Reading the interface of an antibody against an XRE-family regulator

The starting design is an antibody Fv whose heavy chain (HC) and light chain (LC) both reach a helical face of the target, an XRE-family helix-turn-helix transcriptional regulator from Negativicutes. Every effect and structure described here comes from a computer prediction rather than a measurement.

Target sequence: MRLKELRLRQNLNQKDIAKYINKTTQAYSLYERGERDPDSATLILLADFFDVSLDYLLGRTDQSKPTIPPVEKASGDLPQEALDRIEEFKDLMRLKYGKNQ

Starting design: VH: EVQLQESGPSLVKPSQTLSLTCSVTGDSISRGDWSWIRKFPGNKLEYMGYIGHDGYTNYHPSLKSRISITRDTSKNQHYLQLSSVTTEDTATYYCANFDGDYWGEGTLVTVSA VL: DIVLTQSPATLSVTPGDSVSLSCRASQSVEDNLHWYQQKSHESPRLLIKYASTLESGIPSRFSGSGSGTDFTLSINSVETEDFGMYFCQQQMLLPFTFGGGTKLEIK

Computed backbone of the complex, before any changes:
């Protein structure tokens, strides 16, 4: 779990994170040390606090935010209705995460 | 079974760049974070900085204008460069993992005219 | 930077004595305080992590206590191999910092 790394790179004390997740500083310290696992609700709060994916927080990827795989390679056998839904999803992602040019 | 070994010159002239190599065996450097620490005459330790598994670097503020930590994952090595050295940079230089449970043997670097 | 002040600077003891070494931080580091031993001509060796957790392979005569700003390393019945330098280090904030060290020497 990347808690220590994320905290240090943002120059944060443990108490700042503990306050956000509604835990004691001692409880947060145990999460950071790997001596206690946070529950799923606490993991979501930690991922939100650091603005990273759960997979990145847990060390399952080196990508801090999820990448959307190219669905074109996976969509070769899909009916048109499914392709239309995929395009709607891409458009929603562009609205949500697109930057103003 | 992780082992670290520093290598480089033992004598450097003032104004030159100090260049050291840390060779790591027993684990891939792409999975860890790697630090440089130096010990001055008089037993004062200074944490110089580190390079992360993802290439992120952080340097001691007093060194930020002169220090560079880099890596070559294909050689399983990381490197320290310290430019514009003075006699005050004379120290034993250590590489270590970020958590500090594995250290190299250290190498004494003397900066002298 | 967080300043760590170690005391005493030198501690002269006879093997078999029990000793305590102090480390004081300029601001709270919670439990992010680690202890190292360095003998002559050797690299630093991690003894205690997170104030009180004994590192694997370290003899049980070593122990650590404290949190926040005041920390203690204790050695119960000092052995001849224990003589050398002892440093505390904080990892609460970058840059990580070390104390000035305590020299444990034979009386």
């Amino acid at each position: 779990m990347r808690l220590k790394e994320l905290r240090l790179r943002q120059n944060l004390n443990q108490k700042d994170i503990a306050k956000y997740i509604n835990k004691t500083t001692q409880a947060y310290s145990l999460y950071e040390r790997g001596e206690r696992d946070p529950d799923s609700a606490t993991l979501i709060l930690l991922a939100d606090f650091f603005d990273v994916s759960l997979d990145y927080l847990l060390g399952r990827t080196d990508q801090s935010k999820p990448t959307i795989p190219p669905v074109e390679k996976a969509s070769g056998d899909l009916p048109q209705e499914a392709l239309d839904r995929i395009e709607e999803f891409k458009d929603l992602m562009r609205l949500k995460y697109g930057k103003n040019q | 079974e992780v082992q670290l070994q520093e290598s480089g010159p033992s004598l450097v002239k003032p104004s030159q760049t100090l260049s050291l190599t840390c060779s790591v065996t027993g684990d891939s450097i792409s999975r860890g974070d790697w630090s440089w620490i130096r010990k001055f005459p008089g037993n004062k330790l200074e944490y110089m900085g580190y390079i992360g598994h993802d290439g992120y670097t952080n340097y001691h503020p007093s060194l930020k204008s002169r220090i560079s930590i880099t890596r070559d994952t294909s050689k399983n090595q990381h490197y320290l460069q310290l430019s514009s050295v003075t006699t005050e940079d004379t120290a034993t230089y250590y590489c270590a993992n970020f958590d500090g449970d594995y250290w190299g043997e250290g190498t004494l670097v003397t900066v002298s005219a | 930077d967080i300043v760590l002040t170690q005391s005493p600077a030198t501690l002269s003891v006879t093997p078999g004595d029990s000793v305590s070494l102090s480390c004081r931080a300029s601001q709270s580091v919670e439990d992010n305080l680690h202890w190292y031993q360095q003998k002559s001509h050797e690299s630093p060796r991690l003894l205690i992590k997170y104030a009180s957790t004994l590192e694997s392979g370290i003899p049980s005569r070593f122990s650590g206590s404290g949190s926040g700003t005041d920390f203690t390393l204790s050695i119960n019945s000092v052995e001849t191999e224990d003589f050398g330098m002892y440093f505390c280090q904080q990892q609460m904030l970058l840059p990580f910092t070390f104390g000035g060290g305590t020299k444990l020497e034979i009386k």

Numbering is sequential along each chain, and residues without an HC or LC label belong to the target. HC H53 hydrogen-bonds to R2 and E5, while HC D54 and HC Y56 meet R9. HC F98, LC L94 and LC F96 surround L8. LC Q91 reaches K4, and LC D31 forms a salt bridge with R33. This design is our first lead.

Problem. Quick sanity check on LC S28L + M92Y: predicted gain, loss, or wash?

Solution. Gain, and this becomes the current lead. LC Y92 keeps methionine's backbone hydrogen bond to R7, rests against R7, N13 and Q14, and adds hydrogen bonds to N13 and the Q14 backbone. LC L28 makes no lasting contact, so the tyrosine, with its broad ring and polar tip, is the likelier contributor.

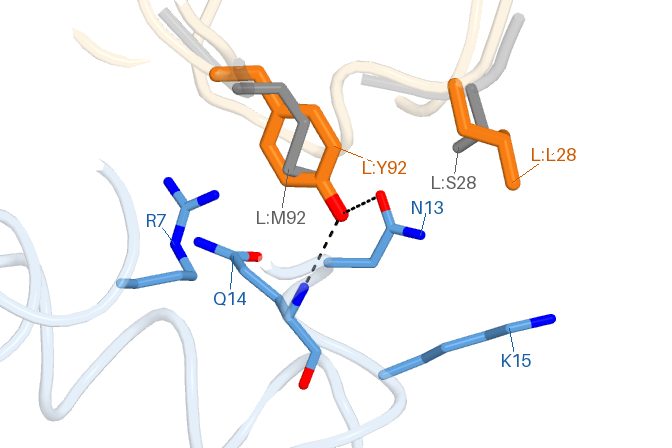
LC M92Y and S28L with target R7, N13, Q14 and K15, showing old side chains in gray, new ones in orange and target residues in blue. Only one of the repeated predictions is pictured each time, with dashes for its possible hydrogen bonds; the description keeps to bonds found in a majority of the models.

Problem. Could you say whether, after LC Y50H + L94R, the binder is predicted to attach better?

Solution. No, far less well, and it cannot be placed reliably. Previously LC Y50 touched K4 and R33, and LC L94 lay against L8. Arginine may be a poor partner for that leucine on an already positive helix.

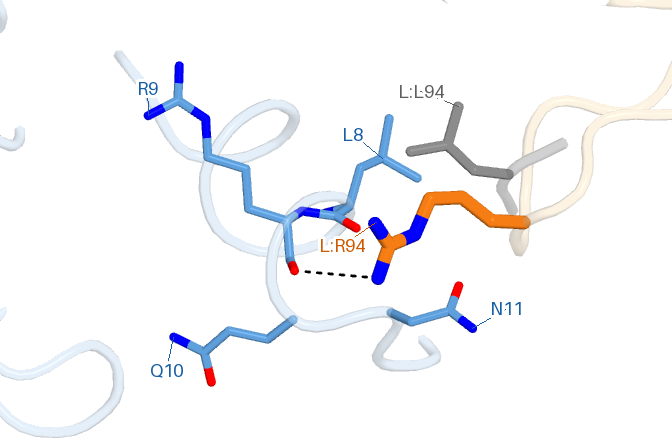
LC L94R with target L8, R9, Q10 and N11.

Problem. Does HC D54T + LC L94A disrupt the predicted association?

Solution. Yes, severely, leaving no trustworthy structure. Threonine cannot reproduce the salt bridge from HC D54 to R9, and alanine offers L8 less nonpolar surface. Either could matter.

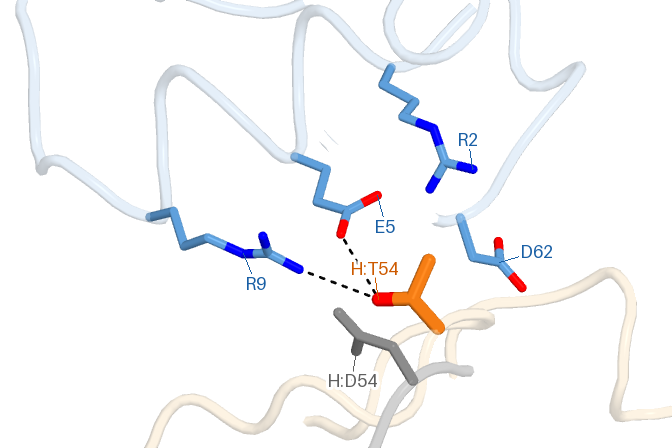
HC D54T with target R2, E5, R9 and D62.

Problem. Is HC G52T + Y56W a predicted gain, loss, or wash?

Solution. Gain, and both mutations are carried forward. HC T52 gives R9 a hydrogen bond that glycine did not, while HC W56 replaces tyrosine against the same arginine. Large aromatic faces generally suit arginine's flat, charged end, though we cannot divide the credit.

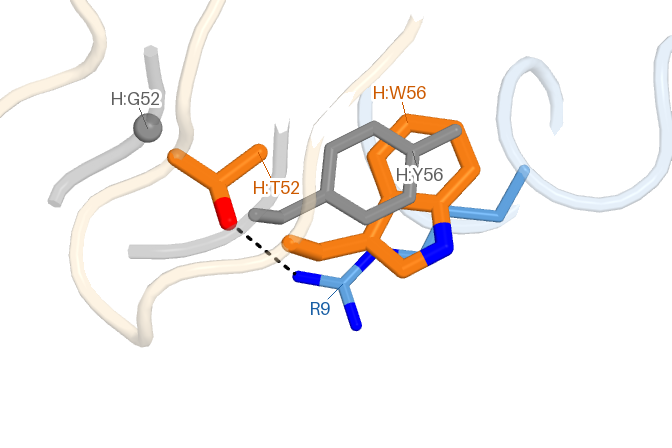
HC Y56W and G52T with target R9.

Problem. After HC T52G + LC Y92N, should we expect better attachment?

Solution. No, weaker. Glycine gives up the hydrogen bond to R9. LC N92 hydrogen-bonds to R7 and Q14 but loses the ring's broad contact, suggesting that polar bonds alone are a poor substitute.

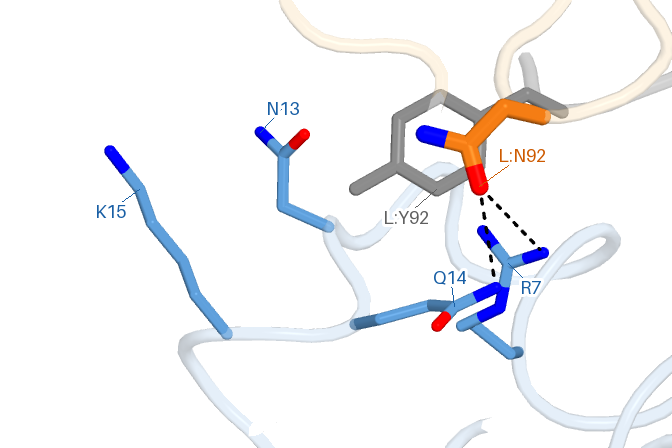
LC Y92N with target R7, N13, Q14 and K15.

Problem. Does HC D99P + LC D31K + LC T53Q disrupt the modelled association?

Solution. Yes, badly. LC K31 loses aspartate's bonds to S29 and R33 and sets a positive charge against that arginine, a plausible cause. LC Q53 bonds to E35 instead of R33. HC position 99 makes no stable contact either way.

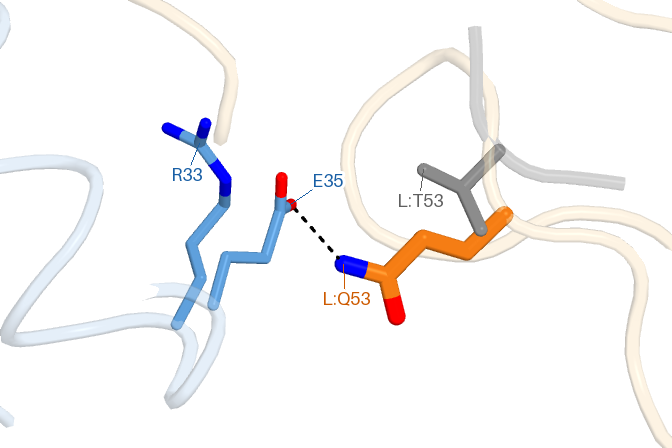
LC T53Q with target R33 and E35.

Problem. Quick check on HC Y50R + LC E30Q + LC Y92H: predicted gain, loss, or wash?

Solution. Loss. HC position 50 still only grazes L8, and LC position 30 still meets T25. The clearest change is at LC H92, whose smaller ring no longer lies against R7 or N13 and drops the bond to the Q14 backbone.

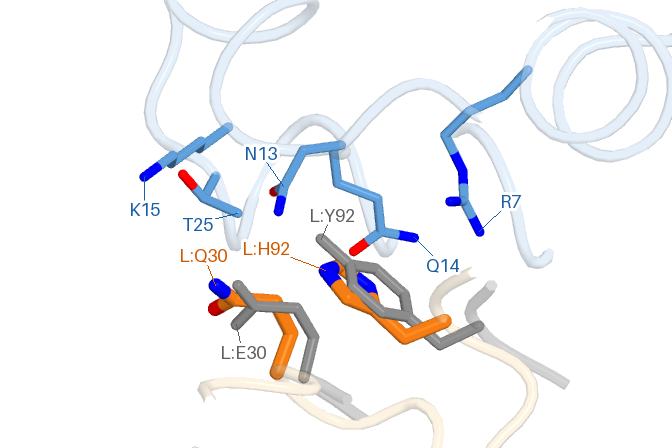
LC Y92H and E30Q with target R7, N13, Q14, K15 and T25.

Problem. Would you expect the binder to attach better after LC Y92H + F96L?

Solution. No, it is predicted to attach less well. Histidine again covers R7 less fully, and LC L96 loses phenylalanine's contact with L8. Both smaller side chains probably leave the fit looser.

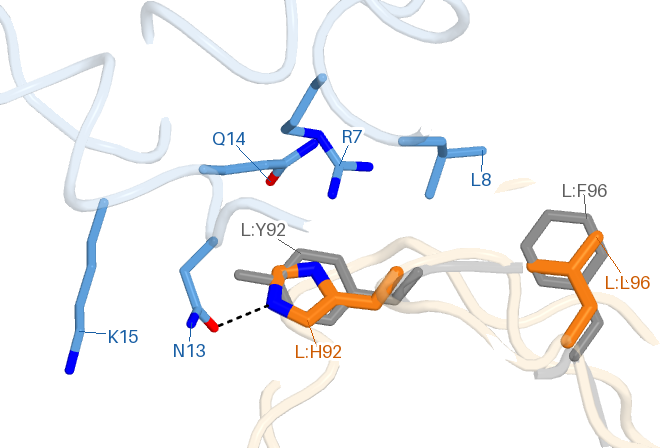
LC Y92H and F96L with target R7, L8, N13, Q14 and K15.

Problem. Is the predicted association disrupted by HC W56D + LC Y50E + LC Y92H?

Solution. Yes, greatly, and no dependable binding arrangement emerges. The mutations remove the large rings beside R9, R33 and R7. Acids might seem natural partners for arginine, but here they apparently cannot make up for the lost surfaces.

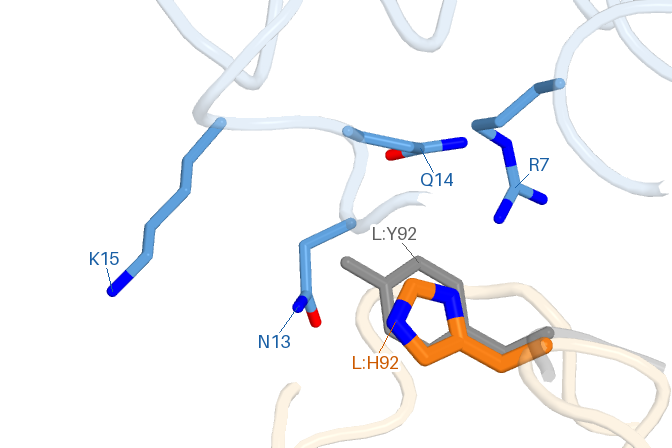
LC Y92H, laid onto the earlier design's pose, with target R7, N13, Q14 and K15.

Problem. What is the prediction for HC F98Y + LC L93F + LC L94H: gain, loss, or wash?

Solution. A large loss, with the binder's placement uncertain. In the current lead, HC F98 touches K4, LC L93 touches N11, and LC L94 meets L8 and N11. Bulkier or more polar replacements may fit badly, but no contacts are available to confirm that.

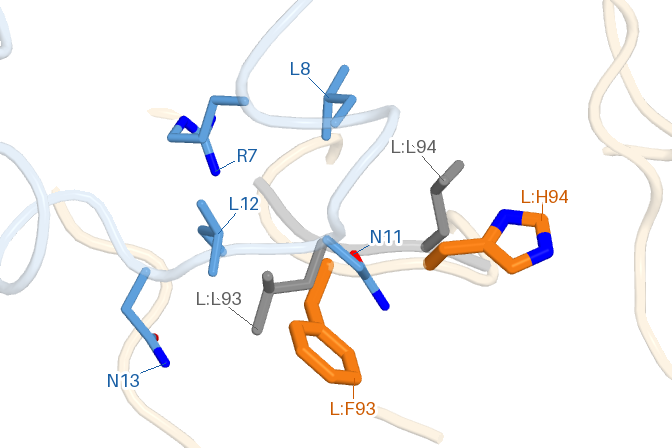
LC L93F and L94H, laid onto the earlier design's pose, with target R7, L8, N11, L12 and N13.

Problem. Could you say whether HC T52V + HC W56V + LC L94M improves predicted attachment?

Solution. No, it weakens it. HC V52 lacks the hydroxyl that bonded to R9 and leans on E5 instead. HC V56 still touches R9, with a smaller side chain. LC M94 keeps the backbone bond to N11 but leaves L8, so being nonpolar may not be enough there.

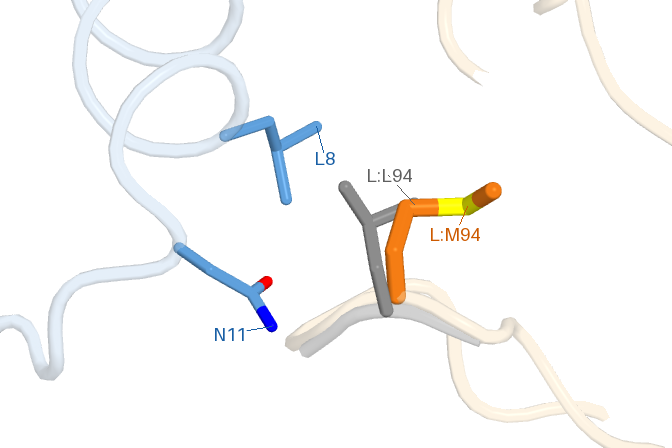
LC L94M with target L8 and N11.

Problem. Does HC T52S + HC F98L + LC Q91D disrupt the predicted association?

Solution. No, association is promoted, and this becomes the current lead. LC D91 replaces glutamine's hydrogen bond to K4 with a salt bridge, the likeliest benefit, though it is not tested alone. HC S52 keeps the hydrogen bond to R9, while HC L98 lets go of K4.

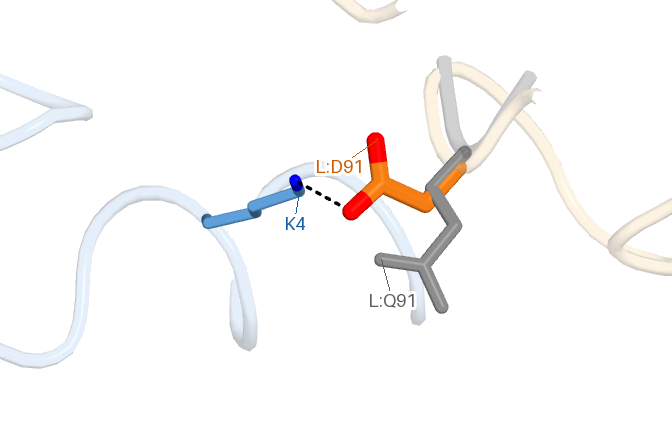
LC Q91D with target K4.

Problem. Quick sanity check on LC D31E + L93R: predicted gain, loss, or wash?

Solution. Wash, so the current lead stays. LC E31 preserves the salt bridge to R33 but loses the bond to S29. LC R93 hydrogen-bonds to N11 and N13, which leucine only brushed. The gains and losses may cancel.

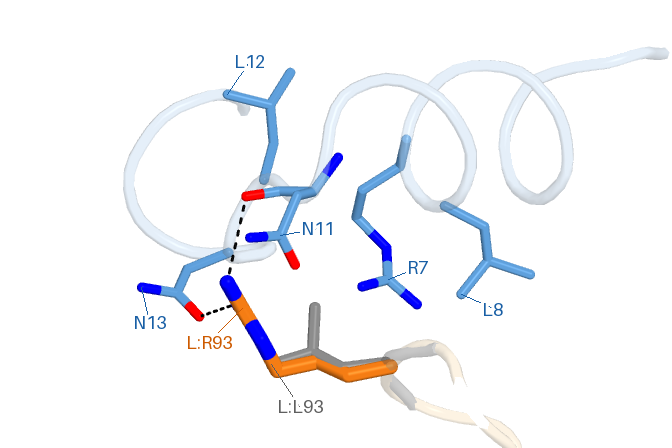
LC L93R with target R7, L8, N11, L12 and N13.

Problem. After HC D54H + LC D91S, is the binder expected to attach better?

Solution. No, far less well. The salt bridges to R9 and K4 both vanish. HC H54 bonds to R2 and D62 instead, and LC S91 only skims K4. The new hydrogen bonds seem not to replace paired charges.

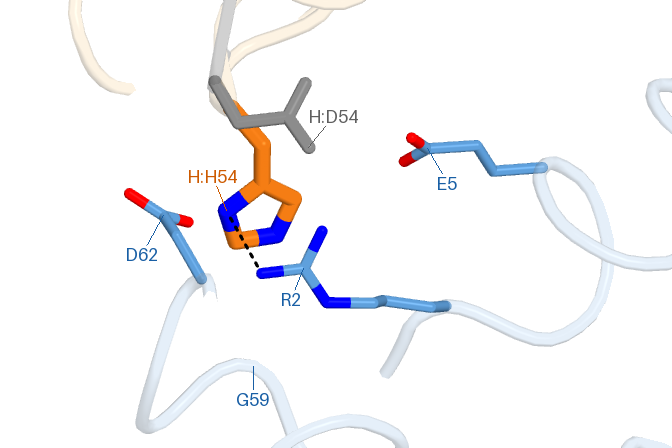
HC D54H, with the old binder laid onto the new pose, beside target R2, E5, G59 and D62.

Problem. Does HC S52T + D54I disrupt the modelled association?

Solution. Yes, severely. HC I54 lies against D62, neither mutated residue bonds to R9, and HC H53 loses E5. Threonine at HC position 52 served in an earlier lead, so losing the aspartate is the likelier cause.

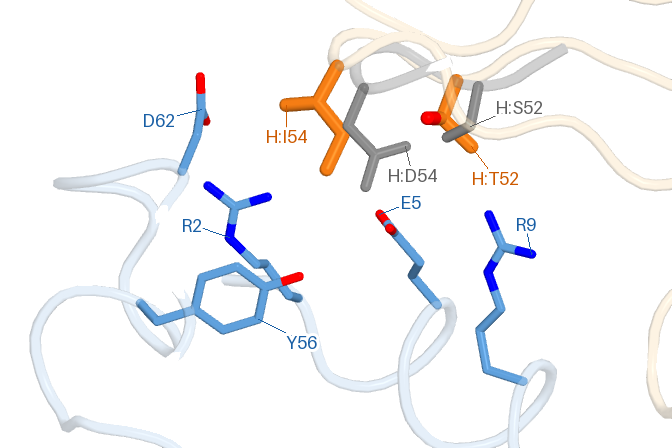
HC D54I and S52T with target R2, E5, R9, Y56 and D62.

Problem. Is HC W56Y + LC Y92N a predicted gain, loss, or wash?

Solution. A large loss. HC Y56 still rests on R9, but LC N92 retains only the backbone bond to R7. Losing the ring's hold on N13 and Q14 probably matters, and the smaller ring at HC position 56 may add to the cost.

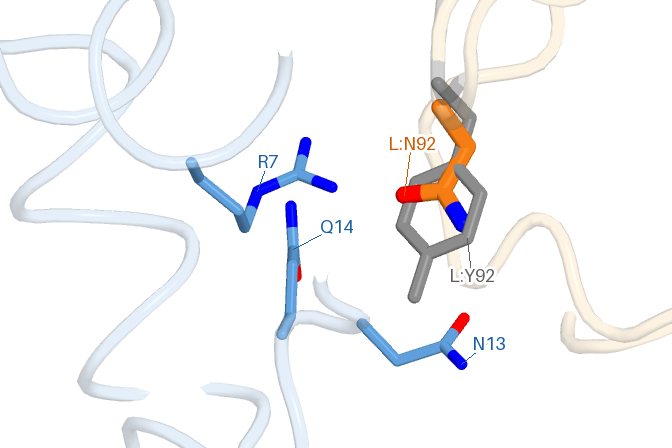
LC Y92N with target R7, N13 and Q14.

Problem. Could you say whether LC E30D + D91N + Y92N improves predicted attachment?

Solution. No, attachment is weaker. LC D30 gains contact with Q14, but LC N91 trades the K4 salt bridge for hydrogen bonds, and LC N92 holds only R7. The lost charge and lost ring are both plausible causes.

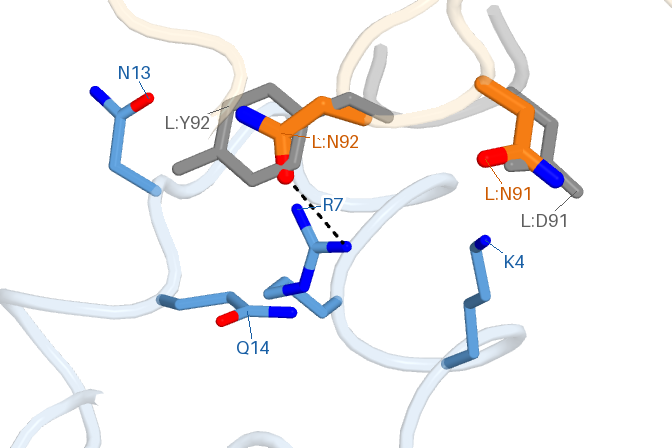
LC Y92N and D91N with target K4, R7, N13 and Q14.

The best design is the lead obtained with HC T52S + HC F98L + LC Q91D. Relative to the start, it carries HC G52S + Y56W + F98L and LC S28L + Q91D + M92Y. It is predicted to bind far better, with a confidently modelled interface.

Final design: VH: EVQLQESGPSLVKPSQTLSLTCSVTGDSISRGDWSWIRKFPGNKLEYMGYISHDGWTNYHPSLKSRISITRDTSKNQHYLQLSSVTTEDTATYYCANLDGDYWGEGTLVTVSA VL: DIVLTQSPATLSVTPGDSVSLSCRASQLVEDNLHWYQQKSHESPRLLIKYASTLESGIPSRFSGSGSGTDFTLSINSVETEDFGMYFCQQDYLLPFTFGGGTKLEIK

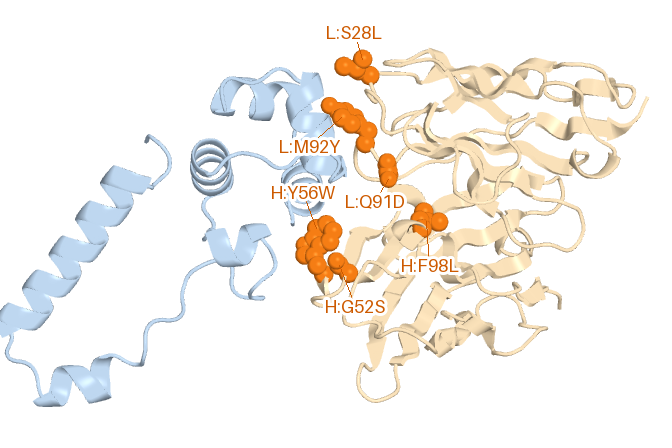
The whole final complex, with the target in pale blue, the binder in pale orange and side chains that differ from the start as orange spheres.

What does this target want? The predictions favor acids facing its positive residues: HC D54 for R9, LC D91 for K4, and aspartate or perhaps glutamate at LC position 31 for R33. They favor large rings at HC W56 against R9, LC Y50 against R33, and LC Y92 across R7, N13 and Q14. A small hydroxyl side chain at HC position 52 suits R9, HC H53 holds R2 and E5, and LC L94 and LC F96 give L8 nonpolar cover.

The predictions disfavor removing those acids, shrinking those rings, replacing LC L94, or placing a positive charge against R33. Because every design combines mutations, each preference remains an inference, best supported where changes recur, at HC D54, LC Y92 and LC L94.